Mutational analysis of a nanobody against a bacterial carrier domain-containing protein

Target, a bacterial carrier domain-containing protein: MHDKLVLLFADELDVDPATLNDASSPDTVDSWDSLAAMRLVAAIETVFSVSLSARDVMRMRTIGIAREVLQAKGADI

Starting nanobody, numbered sequentially along the chain: QLQLVESGGGLVQAGGSMRLSCAASRNFDNYVVGWHRQAPGKQRELVAKIYGRVTNYADSVKGRFTISRDNTKNTVYLQMNSLKVEDTAVYYCAAIYKDTGEQYWGQGTQVTVSS

All structures and binding effects described here were predicted by computation, and none was measured.

Design 1. The starting nanobody, the first parent, received K49E in CDR2, where K49 hydrogen-bonded to target S49 and to the backbone of target V47. The mutation was predicted to be detrimental to binding and was not kept. No reliable pose was obtained for the variant. Lysine can donate a hydrogen bond to a backbone carbonyl whereas a carboxylate cannot, which may account for the loss.

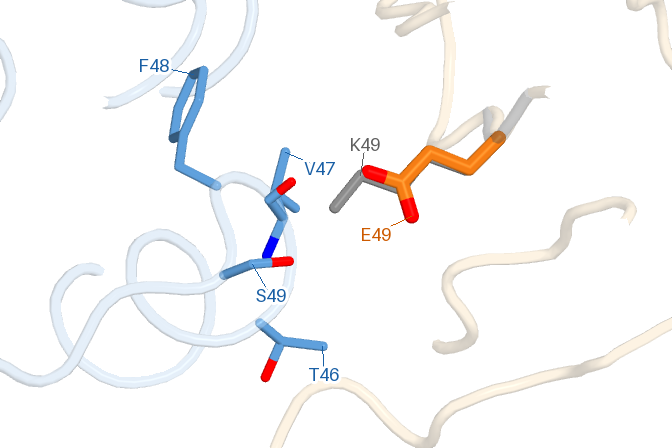
K49E overlaid on the parent's pose near target T46, V47, F48 and S49, with the old side chain in gray, the new one in orange and target residues in blue. Each close-up shows one of several predicted models, with close polar atoms joined by dashes; some don't hold up in repeat predictions, and the text doesn't count them.

Design 2. K49R replaced the same lysine, the partner of target V47 and S49, with another positively charged residue. Carrying it, the nanobody was impaired in predicted binding relative to the parent, and K49 was retained. This variant could not be placed with confidence either. Positive charge alone was apparently insufficient, and the size or geometry of the donor group may also have mattered.

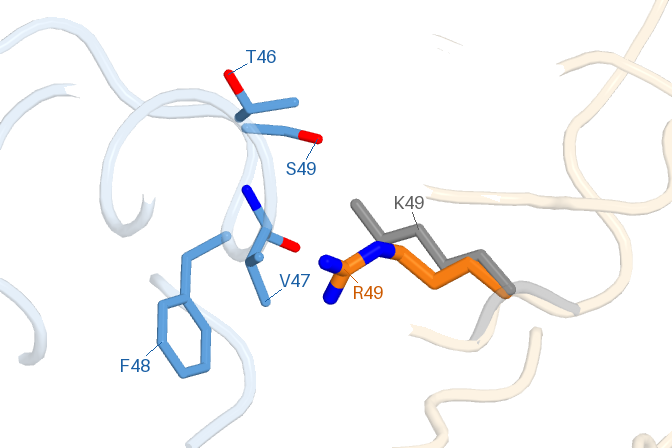
K49R overlaid on the parent's pose near target T46, V47, F48 and S49.

Design 3. T55E altered a CDR2 residue whose backbone hydrogen-bonded to target K4. In the prediction the mutation seemed binding-neutral, and it was not adopted. E55 kept the bond, as expected of a main-chain interaction. Elsewhere, nanobody K62 gained a salt bridge with target D76, without evident benefit.

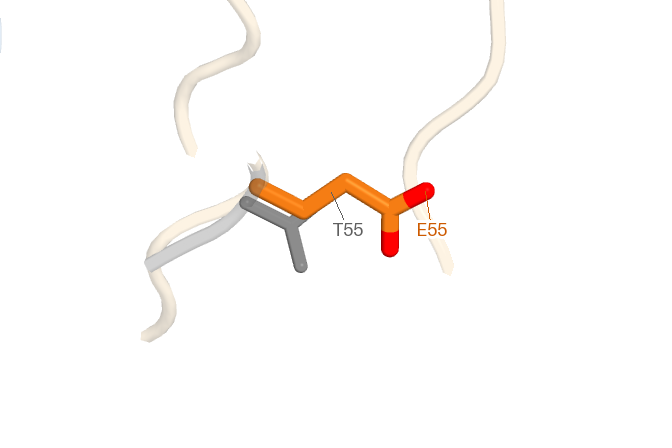
T55E, with no target residue near enough to be drawn.

Design 4. N56I changed a CDR2 asparagine that only grazed target K4, V47 and D76. It left the nanobody a stronger predicted binder, and this design became the parent. I56 packed against target K4, V47 and F48. A branched hydrocarbon probably suited the valine, the phenyl ring and the aliphatic stem of the lysine better than a polar amide had.

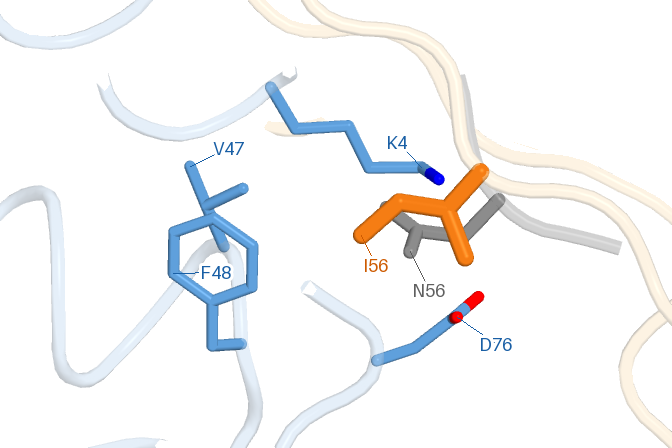
N56I with target K4, V47, F48 and D76.

Design 5. R53W replaced a CDR2 arginine that lay against target D11 and P17 and formed both a salt bridge and a backbone hydrogen bond with D11. With this mutation engineered in, the target was predicted to find the nanobody a looser partner, so R53 stayed. W53 rested against target L7 instead. That nonpolar contact presumably did not repay the loss of the interactions with D11.

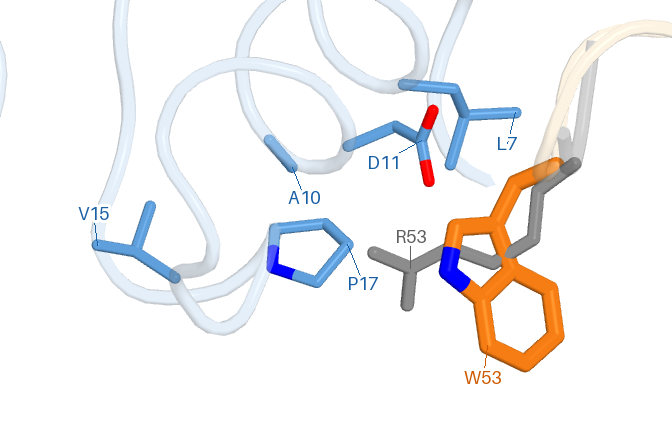
R53W with target L7, A10, D11, V15 and P17.

Design 6. T55E in CDR2 was combined with I96T and D99E in CDR3. In the parent, I96 packed against target T46, while T55 and D99 made only glancing contact with target K4 and A42, respectively. Together the mutations were predicted to be beneficial for binding, and all three were carried forward. T96 still met T46, and E55 and E99 remained peripheral. The contacts did not explain the gain, and no single mutation could be credited.

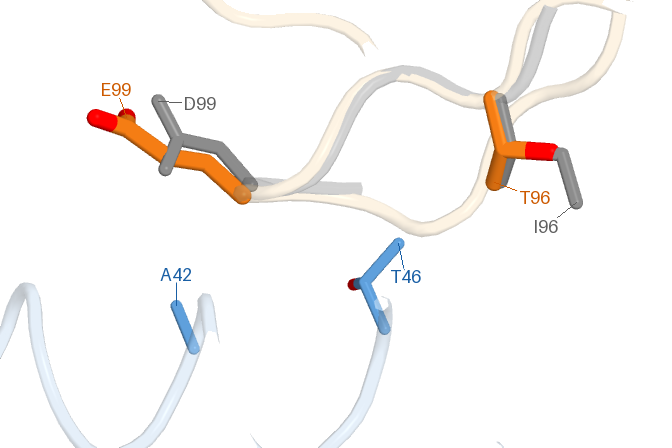
I96T and D99E with target A42 and T46.

Design 7. Y97F removed the hydroxyl from a CDR3 tyrosine that scarcely reached target T46. Relative to the parent, the nanobody was essentially unchanged in computed binding, and Y97 was kept. F97 was equally marginal, suggesting that the hydroxyl contributed little to the interface.

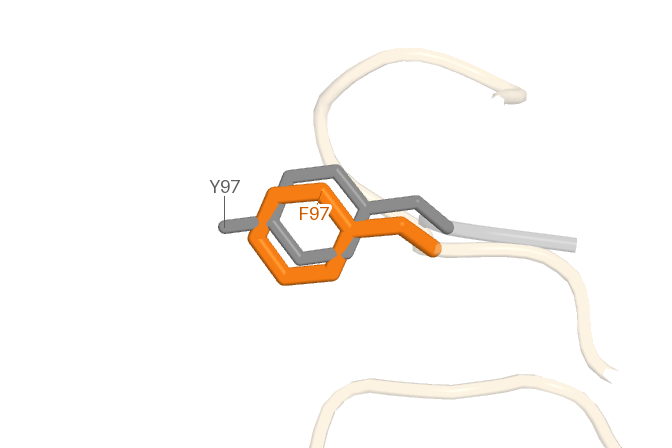
Y97F, with no target residue within drawing range.

Design 8. T96I restored the original CDR3 residue where threonine lay against target T46. The reversion appeared neutral for modelled binding, and the parent kept T96. Isoleucine made the same contact. I96T was therefore unlikely to have driven the gain in design 6 by itself.

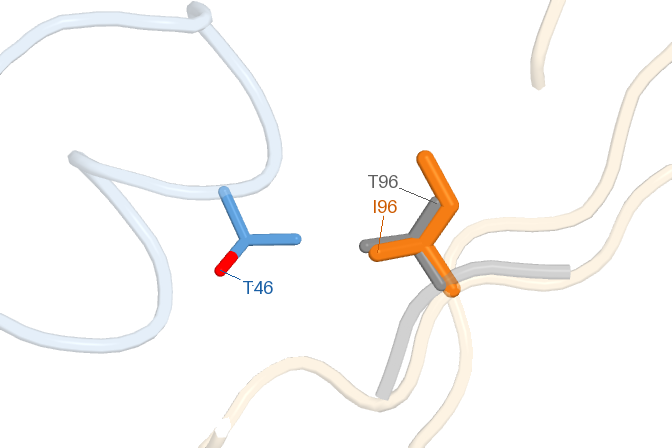
T96I with target T46.

Design 9. V54P replaced a CDR2 valine nestled against target K4, L7 and L8. It left the nanobody a far weaker predicted binder and was discarded. The complex could not be modelled with confidence, so no new contacts were assigned. Proline lacks an amide hydrogen and restricts the backbone, and it may have distorted the loop that also presented nanobody R53 and I56.

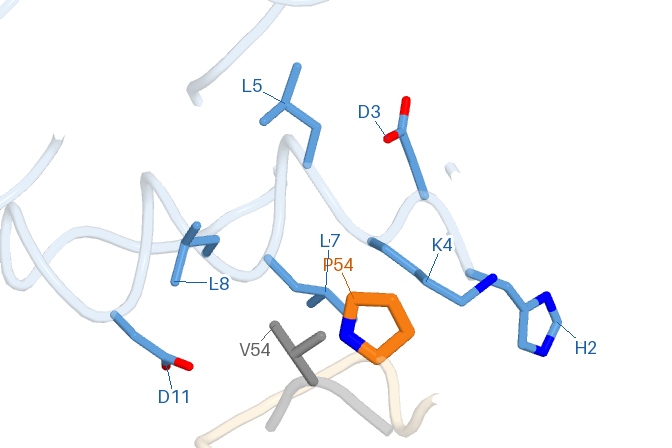
V54P overlaid on the parent's pose near target residues including K4, L7, L8 and D11.

Design 10. E99F changed a CDR3 glutamate that only brushed target A42. The target was predicted to find this nanobody a much tighter partner, and the design became the parent. F99 packed against target R39 and A42, while nanobody Y51 gained contact with target A43 and lost it with target L8. The ring probably covered helical surface, formed by the alanine and the arginine side chain, that neither aspartate nor glutamate had used well.

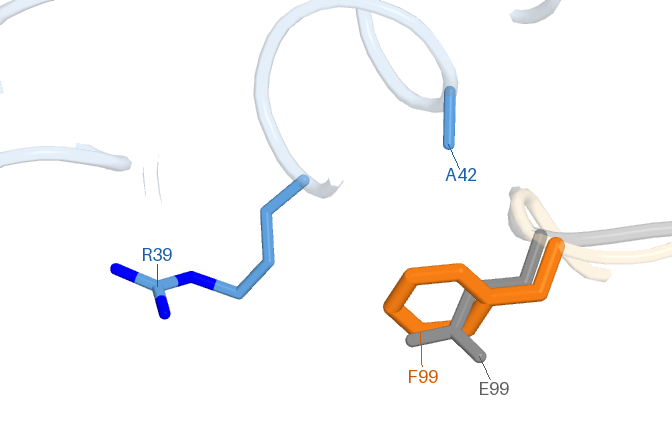
E99F with target R39 and A42.

Design 11. V54I added one carbon to the CDR2 valine that contacted target K4, L7 and L8. Applied to this parent, it was predicted to be detrimental to binding and was not kept. I54 retained those contacts and also reached target V47. Nanobody R53 gained packing with target L7 but lost its backbone hydrogen bond to target D11, and nanobody Y51 no longer packed against target E12 and A43. The extra bulk seemed to shift neighboring residues, at a cost greater than the added contacts returned.

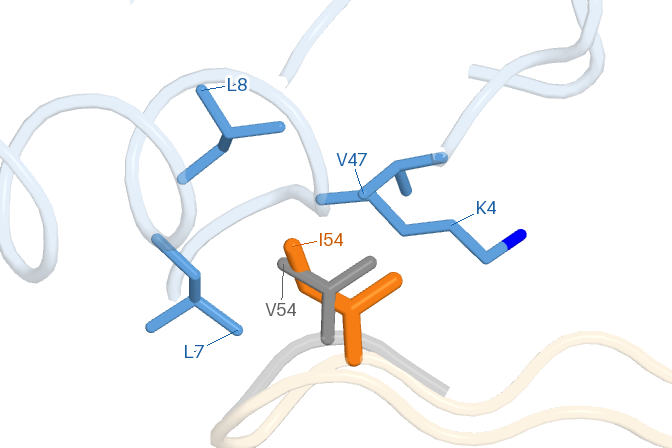
V54I with target K4, L7, L8 and V47.

Design 12. Y51F in CDR2 was combined with T96I and K98R in CDR3. Y51 had hydrogen-bonded to target E12 and packed against target E12, A43 and V47, and T96 had touched target T46. K98 had formed a salt bridge with E12 and a backbone hydrogen bond with T46, lying along target A42, A43 and T46. Carrying all three mutations, the nanobody was severely impaired in predicted binding, and the parent stood. F51 contacted target L8, E12 and V47 but had no hydroxyl to bond with E12. R98 kept its interactions with E12 and T46, lost those with A42 and A43, and approached the like charge of target R39. I96 still met T46, and nanobody K62 gained a salt bridge with target D76. Because T96I had been neutral earlier, Y51F, K98R or both were the likelier cause.

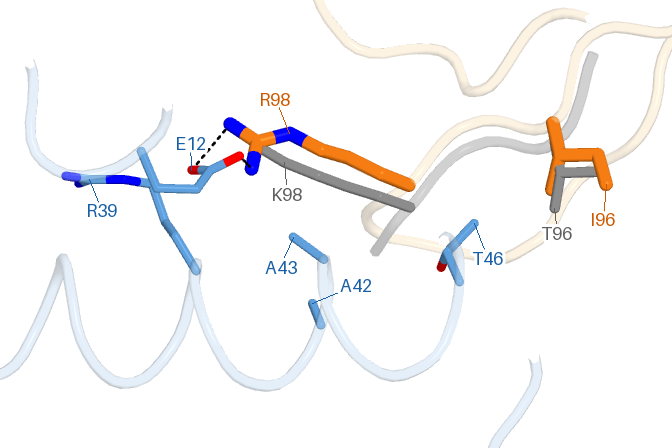
K98R and T96I with target E12, R39, A42, A43 and T46.

Design 13. T96V exchanged a hydroxyl for a methyl group on the CDR3 residue touching target T46. By computation it seemed binding-neutral, and T96 remained. Valine preserved the contact, so the position appeared to accept β-branched side chains whether polar or not.

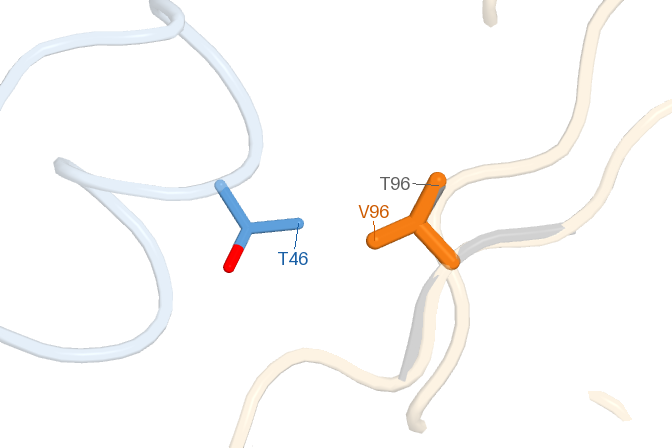
T96V with target T46.

Design 14. V32Q in CDR1, Y51H in CDR2 and K98L in CDR3 were introduced together. V32 had packed against target T46 and V47, while Y51 and K98 had both bonded to target E12 and lain against the helix bearing target A43. The mutations left the nanobody a far weaker binder in the prediction, and none was retained. Q32 touched only T46. H51 kept a hydrogen bond to E12 but packed only against V47. L98 kept the packing and backbone bond with T46 but lost the salt bridge and the contacts with target A42 and A43. Nanobody I56 also lost contact with target K4. The missing charge pair and sparser packing plausibly both contributed, although the individual effects were not separable.

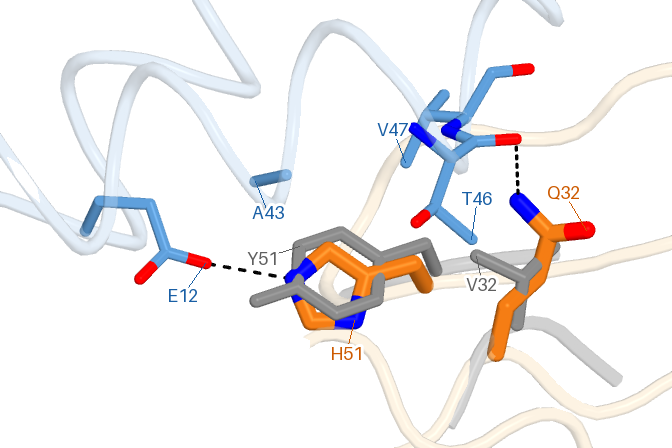
Y51H and V32Q with target E12, A43, T46 and V47.

Design 15. K49T shortened the CDR2 side chain that hydrogen-bonded to target S49 and the backbone of target V47. With this mutation, the target was expected to find the nanobody a much looser partner, and the parent was kept. T49 made no persistent contact with the target, probably because its hydroxyl could not span the distance that lysine had bridged.

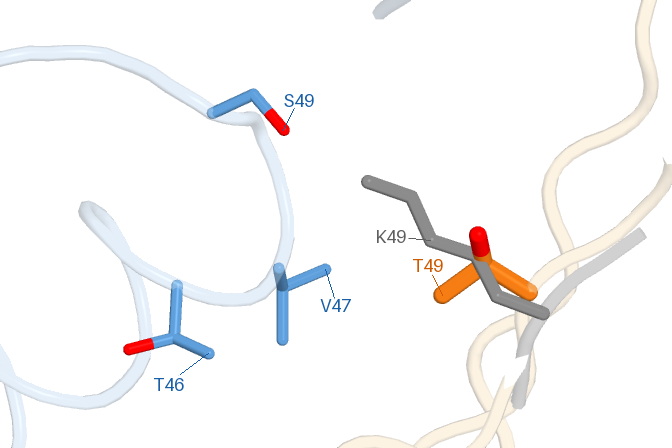
K49T with target T46, V47 and S49.

Design 16. K49R was tested in the current parent, where K49 still bonded to target V47 and S49. It was predicted to be detrimental to binding, as in design 2, and was not adopted. This time the modelled R49 reproduced the hydrogen bonds to both residues, so the contacts did not explain the loss. The larger guanidinium group may have made them with less favorable geometry.

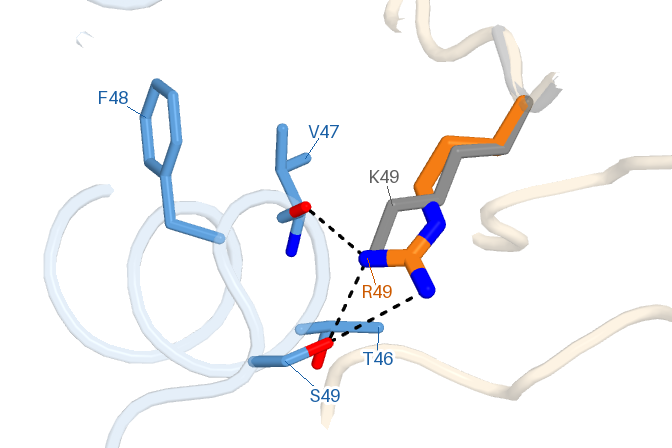
K49R with target T46, V47, F48 and S49.

The best design overall was design 10, which carried T55E, N56I, I96T and D99F relative to the start, the last by way of E99. It was predicted to bind far better than the starting nanobody, and its interface was modelled with confidence.

Final sequence: QLQLVESGGGLVQAGGSMRLSCAASRNFDNYVVGWHRQAPGKQRELVAKIYGRVEIYADSVKGRFTISRDNTKNTVYLQMNSLKVEDTAVYYCAATYKFTGEQYWGQGTQVTVSS

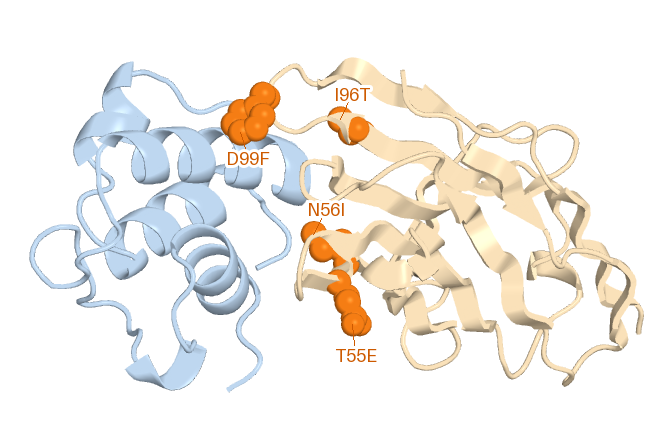
The final complex, with the target in pale blue, the nanobody in pale orange and side chains differing from the start as orange spheres.

Overall, the predictions favored a binder that laid nonpolar side chains on the target's helices while preserving specific polar contacts. Both gains traceable to single mutations replaced a barely engaged polar residue with a hydrophobic one: isoleucine at nanobody position 56, against target K4, V47 and F48, and phenylalanine at position 99, against target R39 and A42.

In CDR2, the predictions preferred lysine at 49 to reach target S49 and the V47 backbone, arginine at 53 to pair with target D11, and a compact valine at 54 against target K4, L7 and L8. Nanobody Y51 and K98, which both engaged target E12, and V32, which covered target T46 and V47, also appeared worth preserving, although they were changed only in combinations. Other positions were tolerant, accepting threonine or glutamate at 55, isoleucine, threonine or valine at 96, and tyrosine or phenylalanine at 97.

The predictions disfavored glutamate, threonine and even arginine at 49, tryptophan at 53, proline or the bulkier isoleucine at 54, and combinations that removed a bond to target E12 while thinning the packing around target A42 and A43.